The target is the hydrogenase maturation factor HypA from an Acidobacteriota bacterium.

Target sequence: MEPWIQEFKLHELSIVSSVLDQLDELKKQHEGAVFSKVGLRVGELAGVDVDCLRFGFEAVVKDTHWERLALEIEQVPRRQRCPACSEEFRAENWATTCPKCGETETVVVAGQELEIAYVEVEE

Starting nanobody, numbered sequentially along the chain: QVQLVESGGGLVQAGGSLRLSCAASGSIPPSDVIGWYRQAPGKQRELVAAIIYLGGTFYADSVKGRFTISRDNAKNTVYLQMNSLKPGDTAVYYCNLGRNLLRDEEEYWGQGTQVTVSS

This is the structural model for those sequences.
């Protein structure tokens, strides 16, 4: 039992449910296609626990027509840009200060993604 | 836009059973997920079970094999059948419609129903 499962929230399951709904719509447009994998892009700042998302996906696809569908998750690191000196940097934890010039009000340029990136079709 | 109404709580002896109902009304999303949380006095609220629109289910380890979640889509009602109840299951049980971050939809909570399991 993973410690983080105790903090599992319903919204990761809602994301999975929405992904499956979107795949059902795509399947209507591509009769005969067998979808084998869905790839998601999930930013560090998306408010989503990736491990909970994987665990929730596996649990809820069981006994549905998506049971054999594989999930791949690409985690997108948090990146900031300094508006004063244009330095781009990987922000870790709470540290959003520009490492070059000390500017404290930097902007997020990556890490907020939450989207379907691709679907693989079995041939 | 969504209302959730729980029912079925009460006092039961250890080893007994209860069935909770969560009736949903209003503008319910088509790819919904509805679940049950519980909160015991002095403890953090925890997810107990959930069911998605396709019928897939999730259970916390502490209730697997004892609790069963189900839904009746015609009535927009989700049920939690709780068997082999233990004093540790004593809590307020809340129905929740999960926030969908992909669609920026709101989360909804019921008012809760008390379950008390006596030893």
């Amino acid at each position: 039992m993973e410690p983080w499962i105790q903090e599992f929230k319903l919204h990761e399951l809602s994301i999975v449910s929405s992904v499956l709904d979107q795949l059902d719509e795509l399947k209507k447009q591509h009769e005969g296609a067998v979808f084998s994998k869905v790839g998601l892009r999930v930013g560090e700042l998306a408010g989503v626990d990736v491990d909970c998302l994987r665990f929730g996906f596996e649990a809820v696809v069981k006994d549905t027509h998506w049971e054999r569908l594989a999930l791949e998750i690409e985690q997108v690191p948090r990146r900031q840009r300094c508006p004063a000196c244009s330095e781009e940097f990987r922000a870790e934890n709470w540290a959003t200060t520009c490492p070059k010039c000390g500017e404290t009000e930097t902007v997020v340029v990556a890490g907020q993604e939450l989207e379907i990136a691709y679907v693989e079709v079995e041939e | 836009q969504v209302q959730l109404v729980e029912s079925g709580g009460g006092l039961v002896q250890a080893g007994g059973s209860l069935r909770l109902s969560c009736a949903a009304s209003g503008s319910i999303p088509p790819s919904d997920v509805i679940g049950w949380y519980r909160q015991a006095p002095g403890k953090q609220r925890e997810l107990v079970a959930a069911i998605i629109y396709l019928g897939g289910t999730f259970y916390a380890d502490s209730v697997k094999g004892r609790f069963t979640i189900s839904r009746d889509n015609a009535k927009n009602t989700v049920y939690l059948q709780m068997n082999s109840l233990k004093p540790g299951d004593t809590a307020v049980y809340y129905c929740n419609l999960g926030r969908n971050l992909l669609r920026d939809e709101e989360e909804y909570w019921g008012q809760g129903t008390q379950v008390t399991v006596s030893s």

Every structure here is predicted, and every effect on binding is judged from computed interface scores rather than measured.

We begin with Y53->N, T57->W, F58->I and L101->M. In the nanobody's CDR2, Y53 hydrogen-bonds to the backbone of target D21, F58 rests on target F8, L13 and F55, and T57 grazes target A59 and V60. L101, in CDR3, makes only glancing contacts. The mutant scores far below the starting design, and no reliable pose emerges. Losing two aromatic rings may be costly, but four simultaneous changes leave the cause open.

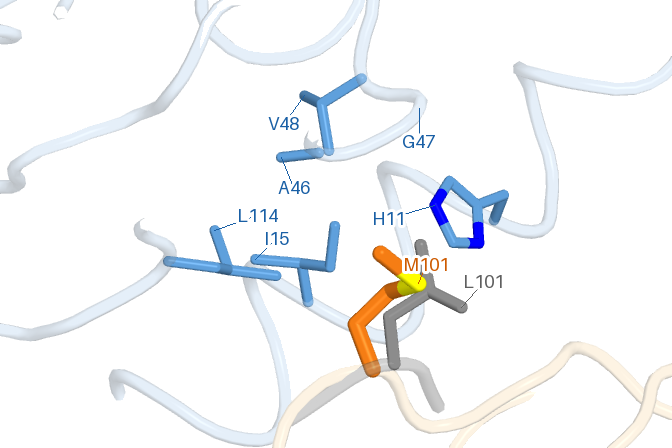
L101->M is shown with target H11, I15, V48 and L114, with the old side chain in gray, the new one in orange and the target's residues in blue. Throughout, dashed lines are the polar contacts of just the one model drawn; the description keeps to bonds found in a majority of the models.

Next come V33->Y and N96->V. V33, in CDR1, lies against target L10, L13 and S14, while N96, in CDR3, also touches L10. This pair scores far below the start, and the prediction cannot place it with confidence. A tyrosine may be too large for the space valine fills, though N96->V could also be responsible.

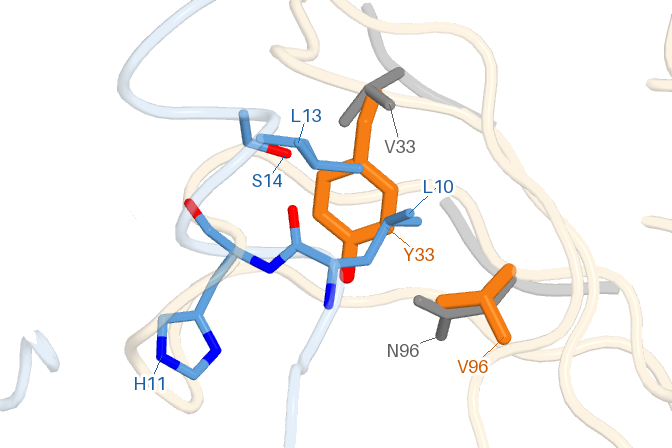
V33->Y and N96->V are laid onto the earlier design's pose, beside target L10, H11, L13 and S14.

Now take I52->T and T57->L, both in CDR2. I52 contacts target S17 and V60, and T57 sits at the edge of the interface. The score falls far below the start, with no trustworthy complex to inspect. One possibility is that a small, polar threonine covers V60 less well than isoleucine does.

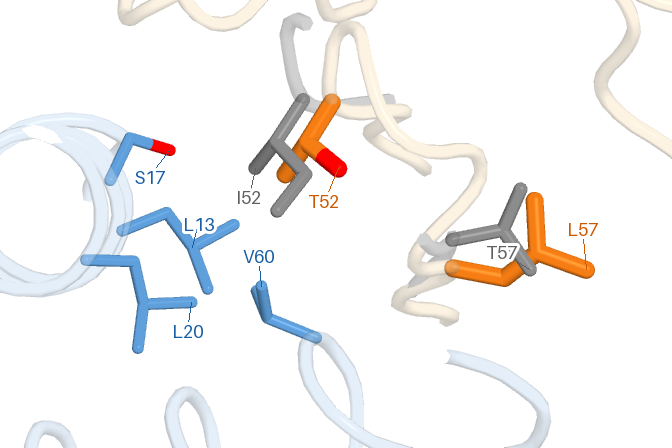
I52->T and T57->L are shown with target L13, S17, L20 and V60.

The next mutant combines S31->N, Y53->F, G56->A and T57->N. S31, in CDR1, hydrogen-bonds through its backbone to target S17 and, like Y53, touches target D21. G56 and T57 skim the surface near target V60. It scores far below the start, and its binding mode is uncertain. Removing the tyrosine hydroxyl or stiffening the loop at G56 might explain this, but neither is tested alone.

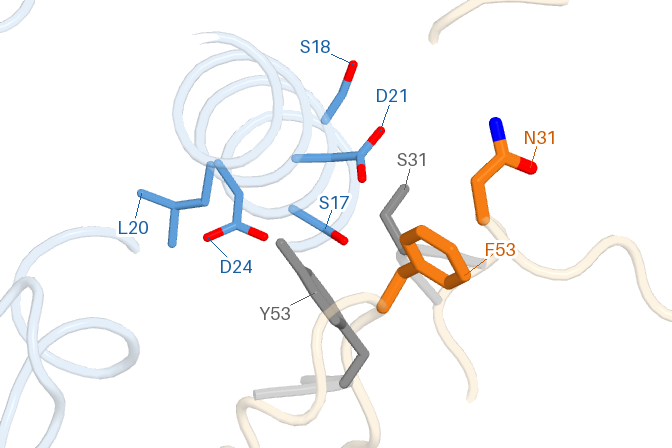
Y53->F and S31->N appear with target S17, S18, L20, D21 and D24.

Consider P30->R, I34->T, I52->V and F58->L. In CDR1, P30 makes no lasting contact and I34 only brushes target L10. I52 meets target S17 and V60, and F58 meets target F8, L13 and F55. This mutant scores above the start and becomes the best design so far, carrying all four substitutions forward.

V52 now touches target L13 and V60, and L58 touches target F8, L13 and A59, while R30 and T34 add no contacts. Y53 gains target L20 and a backbone hydrogen bond to target S17, as S31 loses its hold. Smaller side chains that remain hydrophobic may let CDR2 settle more snugly, although the credit belongs to the whole set.

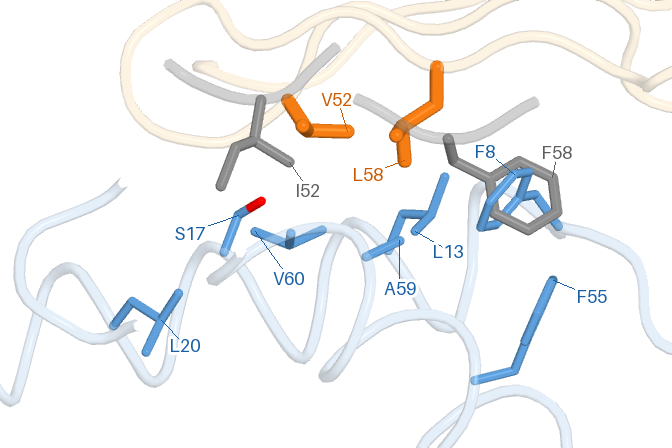
F58->L and I52->V are shown with target F8, L13, S17, L20, F55, A59 and V60.

On that background we make G98->S and L101->N in CDR3. G98 lightly touches target L10 and S14, and L101 now leans on target I15. The result scores above its parent, so both substitutions stay in the new best design so far.

S98 contacts target L10 and hydrogen-bonds to target S14. N101 only grazes the surface, but its neighbor N100 picks up target I15 and a backbone hydrogen bond to target S18. Serine plausibly fills a small gap while pairing with a polar partner, though either substitution could be helping the loop to settle.

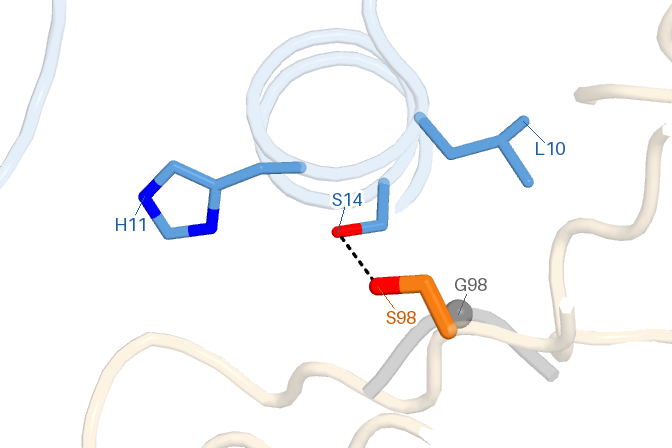
G98->S is shown beside target L10, H11 and S14.

We turn to V52->T, L54->G, N100->P and N101->E. V52 sits on target L13 and V60, and N100 contacts target S14, I15 and S18. L54 and N101 are peripheral, near target H65 and Q22 respectively. The mutant scores far below the best design so far.

The pose shifts, T52 trades target L13 for S17, and G54 and E101 make no lasting contact. P100 stays against the target but loses the backbone hydrogen bond to S18, as might be expected of a residue with no amide hydrogen. Both loops probably suffer.

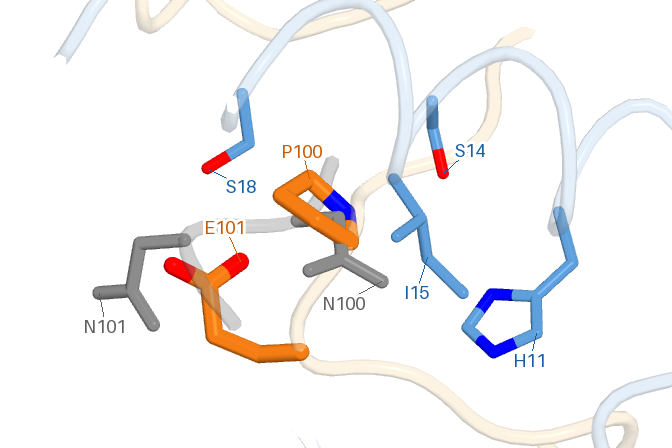
N100->P and N101->E are shown with target H11, S14, I15 and S18.

The next pair is R30->S and V52->T. R30 has no stable partner, while V52 bridges target L13 and V60. Together they score far below the best design so far. S30 gains a hydrogen bond to target D21, but T52 keeps only V60, and Y53 loses target S17. Threonine has nearly the shape of valine, so the likely problem is a hydroxyl on a hydrophobic patch, although losing the arginine may matter too.

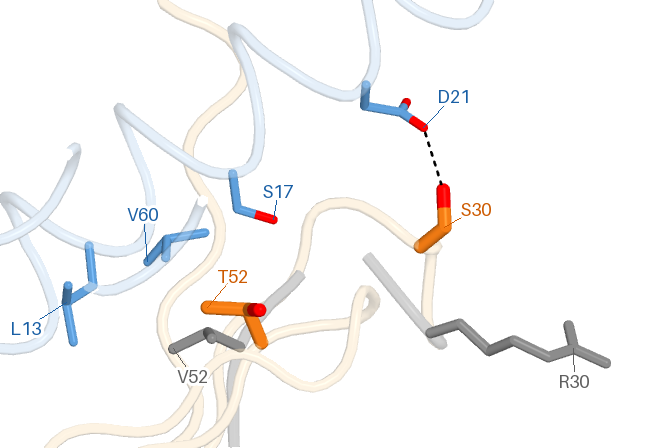
V52->T and R30->S appear with target L13, S17, D21 and V60.

Here V52->T and L54->G are joined by S98->V and D104->N. V52 covers target L13 and V60, L54 brushes target H65, S98 hydrogen-bonds to target S14, and D104 has no regular contact. This combination scores below the best design so far. T52 again lets go of L13, and V98 touches target L10 and S14 without the hydrogen bond. Both losses could count, but the contacts do not explain why the drop is milder than with the other T52 mutants.

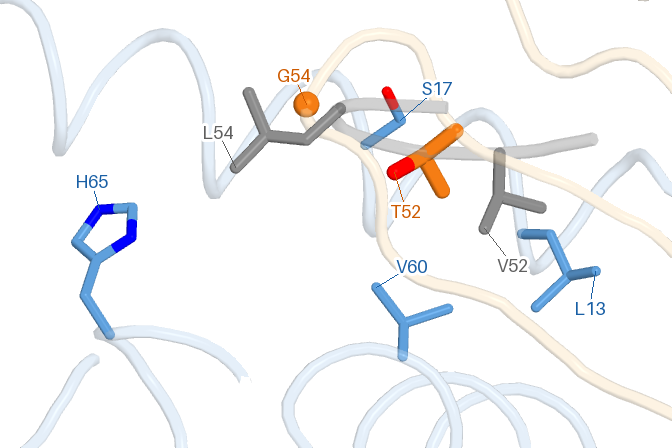
V52->T and L54->G are shown with target L13, S17, V60 and H65.

Now we try A50->F and S98->L. A50, in CDR2, just reaches target L10 and L13, and S98 contacts target L10 and S14. The score comes in below the best design so far. Both new side chains touch L10, but L98 cannot hydrogen-bond to S14, V33 loses target L10 and L13, and framework Y37 loses its bond to the L10 backbone. The added bulk seems to displace existing contacts.

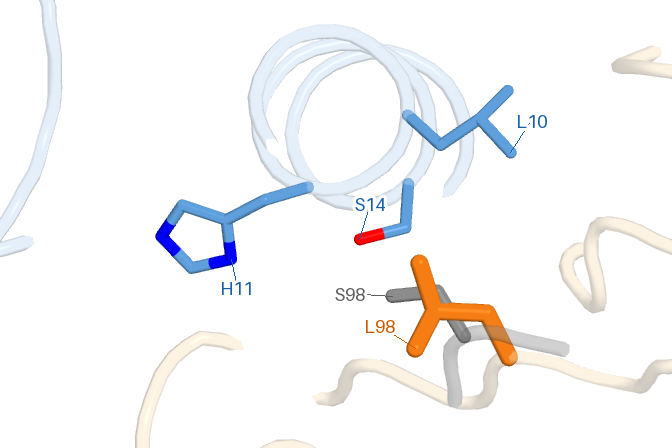
S98->L is shown beside target L10, H11 and S14.

Next are L58->F and N96->D. L58 lies on target F8, L13 and A59, and N96 lies against target L10. The mutant scores below the best design so far. F58 exchanges F8 for target V60, and framework L47 loses target F8 and K9. D96 still touches L10, putting a charge beside a hydrophobic side chain. Either effect might outweigh the new salt bridges from R30 to target D21 and E25.

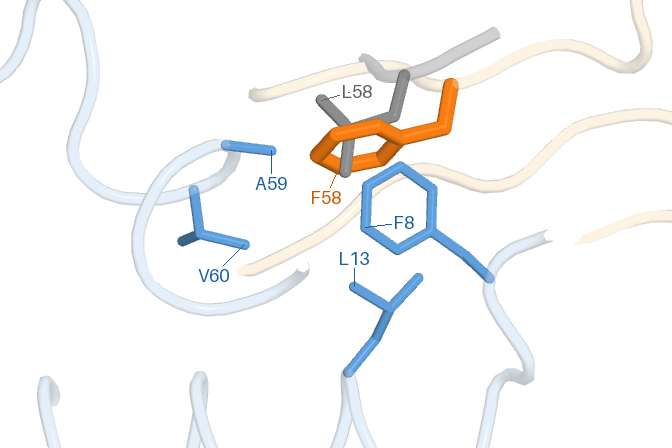
L58->F is shown with target F8, L13, A59 and V60.

Take Y53->K, Y59->N, N100->W and N101->T. Y53 is by now extensively engaged, touching target S17, L20, D21, V60 and T64 and hydrogen-bonding to target D24 and W66. N100 holds target S14, I15 and S18, while the binder's Y59 and N101 are marginal. This set scores far below the best design so far and yields no dependable pose. Lysine may be a poor stand-in for the ring, and tryptophan may crowd position 100.

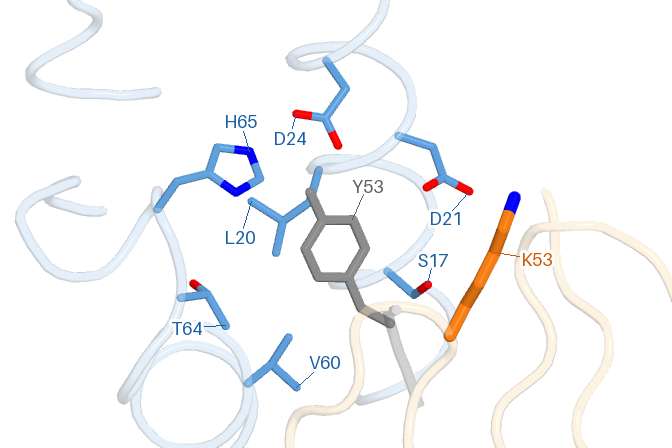
Y53->K is shown with target S17, L20, D21, D24, V60, T64 and H65.

We move to G35->D, L58->G, L102->G and E105->G. G35 is close to target L10, and L58 covers target F8, L13 and A59. In CDR3, L102 nestles among target I15, S18, V19, L114 and I116, and E105 hydrogen-bonds to target H11. The mutant scores far below the best design so far, with no convincing complex. Stripping three contacting side chains and adding a charge near L10 probably removes too much support.

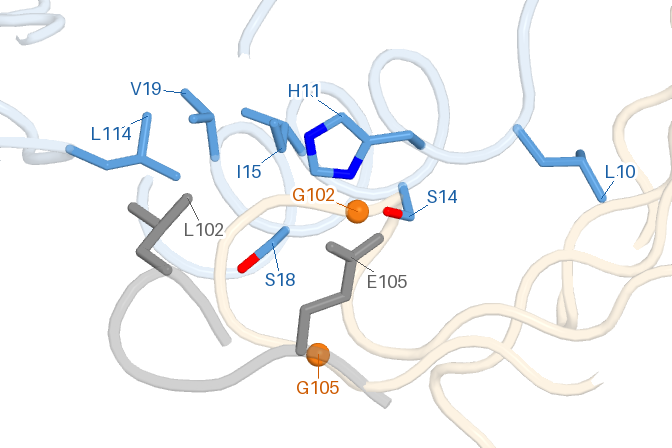
L102->G and E105->G are laid onto the earlier design's pose, with target H11, I15, S18, V19 and L114.

Then come Y53->W and L102->T. Y53 occupies the site around target L20, D24 and W66, and L102 the hydrophobic patch around target I15, V19 and L114. The pair scores far below the best design so far, and its placement is unresolved. Tryptophan may not reproduce the tyrosine's hydrogen bonds, and threonine is probably too short and polar for the leucine's patch. We cannot separate the two effects.

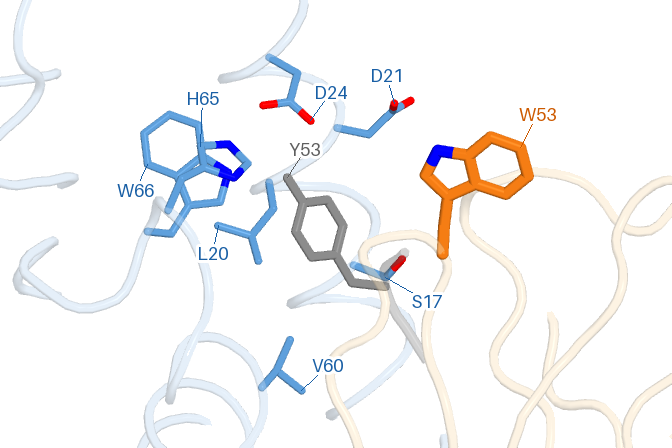
Y53->W appears with target S17, L20, D21, D24, V60, H65 and W66.

Consider V33->T and V52->F. Both valines touch target L13, with V33 also reaching target L10 and S14, and V52 reaching target V60. This mutant scores below the best design so far. T33 keeps its neighbors and adds a hydrogen bond to the S14 backbone, while F52 adds target A59. However, Y53 loses target D21 and its backbone bond to target S17, which suggests that the larger ring next door nudges it out of place.

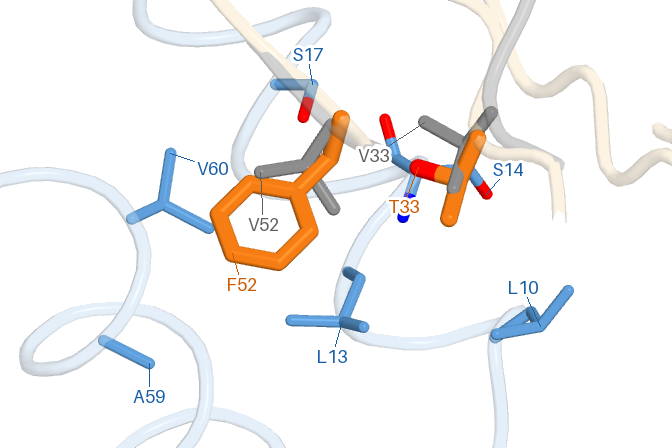
V33->T and V52->F are shown with target L10, L13, S14, S17, A59 and V60.

Now we combine Y53->L, L54->G, S98->R and N101->D. Y53 hydrogen-bonds to target S17, D24 and W66, and S98 to target S14, while L54 and N101 touch the target only lightly. The score lands far below the best design so far. L53 keeps part of the tyrosine's footprint and R98 reaches target H11, but all those hydrogen bonds disappear, as does the one from Y37 to target L10. Salt bridges from R30 to target D21 and D24 apparently do not compensate.

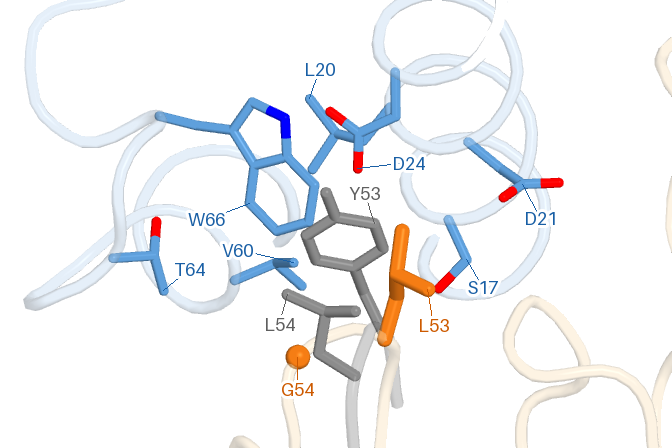
Y53->L and L54->G are shown with target S17, L20, D21, D24, V60, T64 and W66.

Another mutant carries T34->L, Y53->M, L58->F and Y59->M. The binder's T34 and Y59 graze target L10 and F8 respectively, Y53 spans the site from target S17 to W66, and L58 rests on target F8, L13 and A59. It scores about level with the best design so far, which we keep.

M53 makes no lasting contact, F58 touches target F8 and F55, and R30 forms salt bridges to target D21, D24 and E25. Those may offset the missing tyrosine, but salt bridges also appear in lower-scoring mutants, so the contacts do not fully explain the tie.

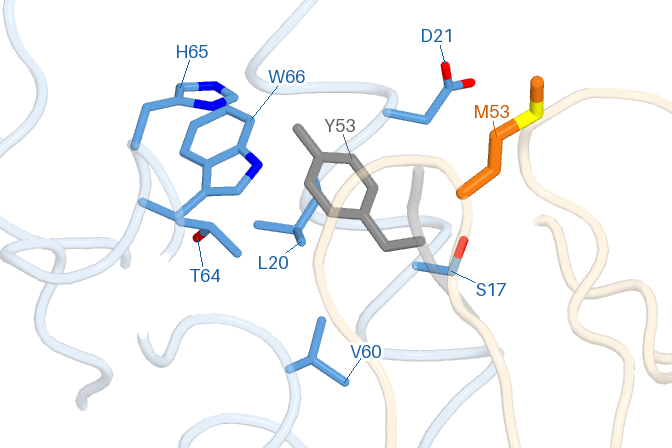
Y53->M is shown with target S17, L20, D21, V60, T64, H65 and W66.

The best design overall carries P30->R, I34->T, I52->V, F58->L, G98->S and L101->N. It scores far above the start, and its interface is predicted with confidence.

Final nanobody: QVQLVESGGGLVQAGGSLRLSCAASGSIPRSDVTGWYRQAPGKQRELVAAIVYLGGTLYADSVKGRFTISRDNAKNTVYLQMNSLKPGDTAVYYCNLSRNNLRDEEEYWGQGTQVTVSS

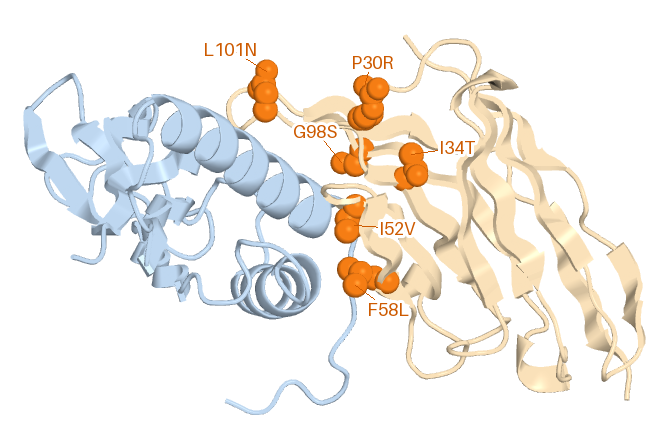
The whole final complex shows the target in pale blue, the binder in pale orange and the side chains that differ from the start as orange spheres.

So what does this target want? The predictions favor a close fit along its helix from L10 to D24, with the caveat that every mutant changes several positions at once. Target L10 is surrounded by the binder's V33, Y37, L47, N96 and S98, and this region appears to prefer modest side chains and no added charge. Nearby, target F8, L13, A59 and V60 suit compact hydrophobic residues, valine at binder position 52 and leucine at 58, though phenylalanine at 58 can be tolerated.

In CDR3, the predictions favor a small hydrogen-bonding residue at 98 for target S14, a backbone at 100 that can bond to target S18, and leucine at 102 for the patch around target I15, V19 and L114, with E105 pairing with target H11. Tyrosine at 53 offers both a ring and hydrogen bonds to the site around target L20, D24 and W66, although one mutant holds level without it.

The choices to avoid, as far as these models show, are threonine or a large ring at 52, bulky groups around target L10, and shrinking the leucines at 58 and 102. An extra hydrogen bond or salt bridge does little for predicted binding when it comes at the expense of that fit.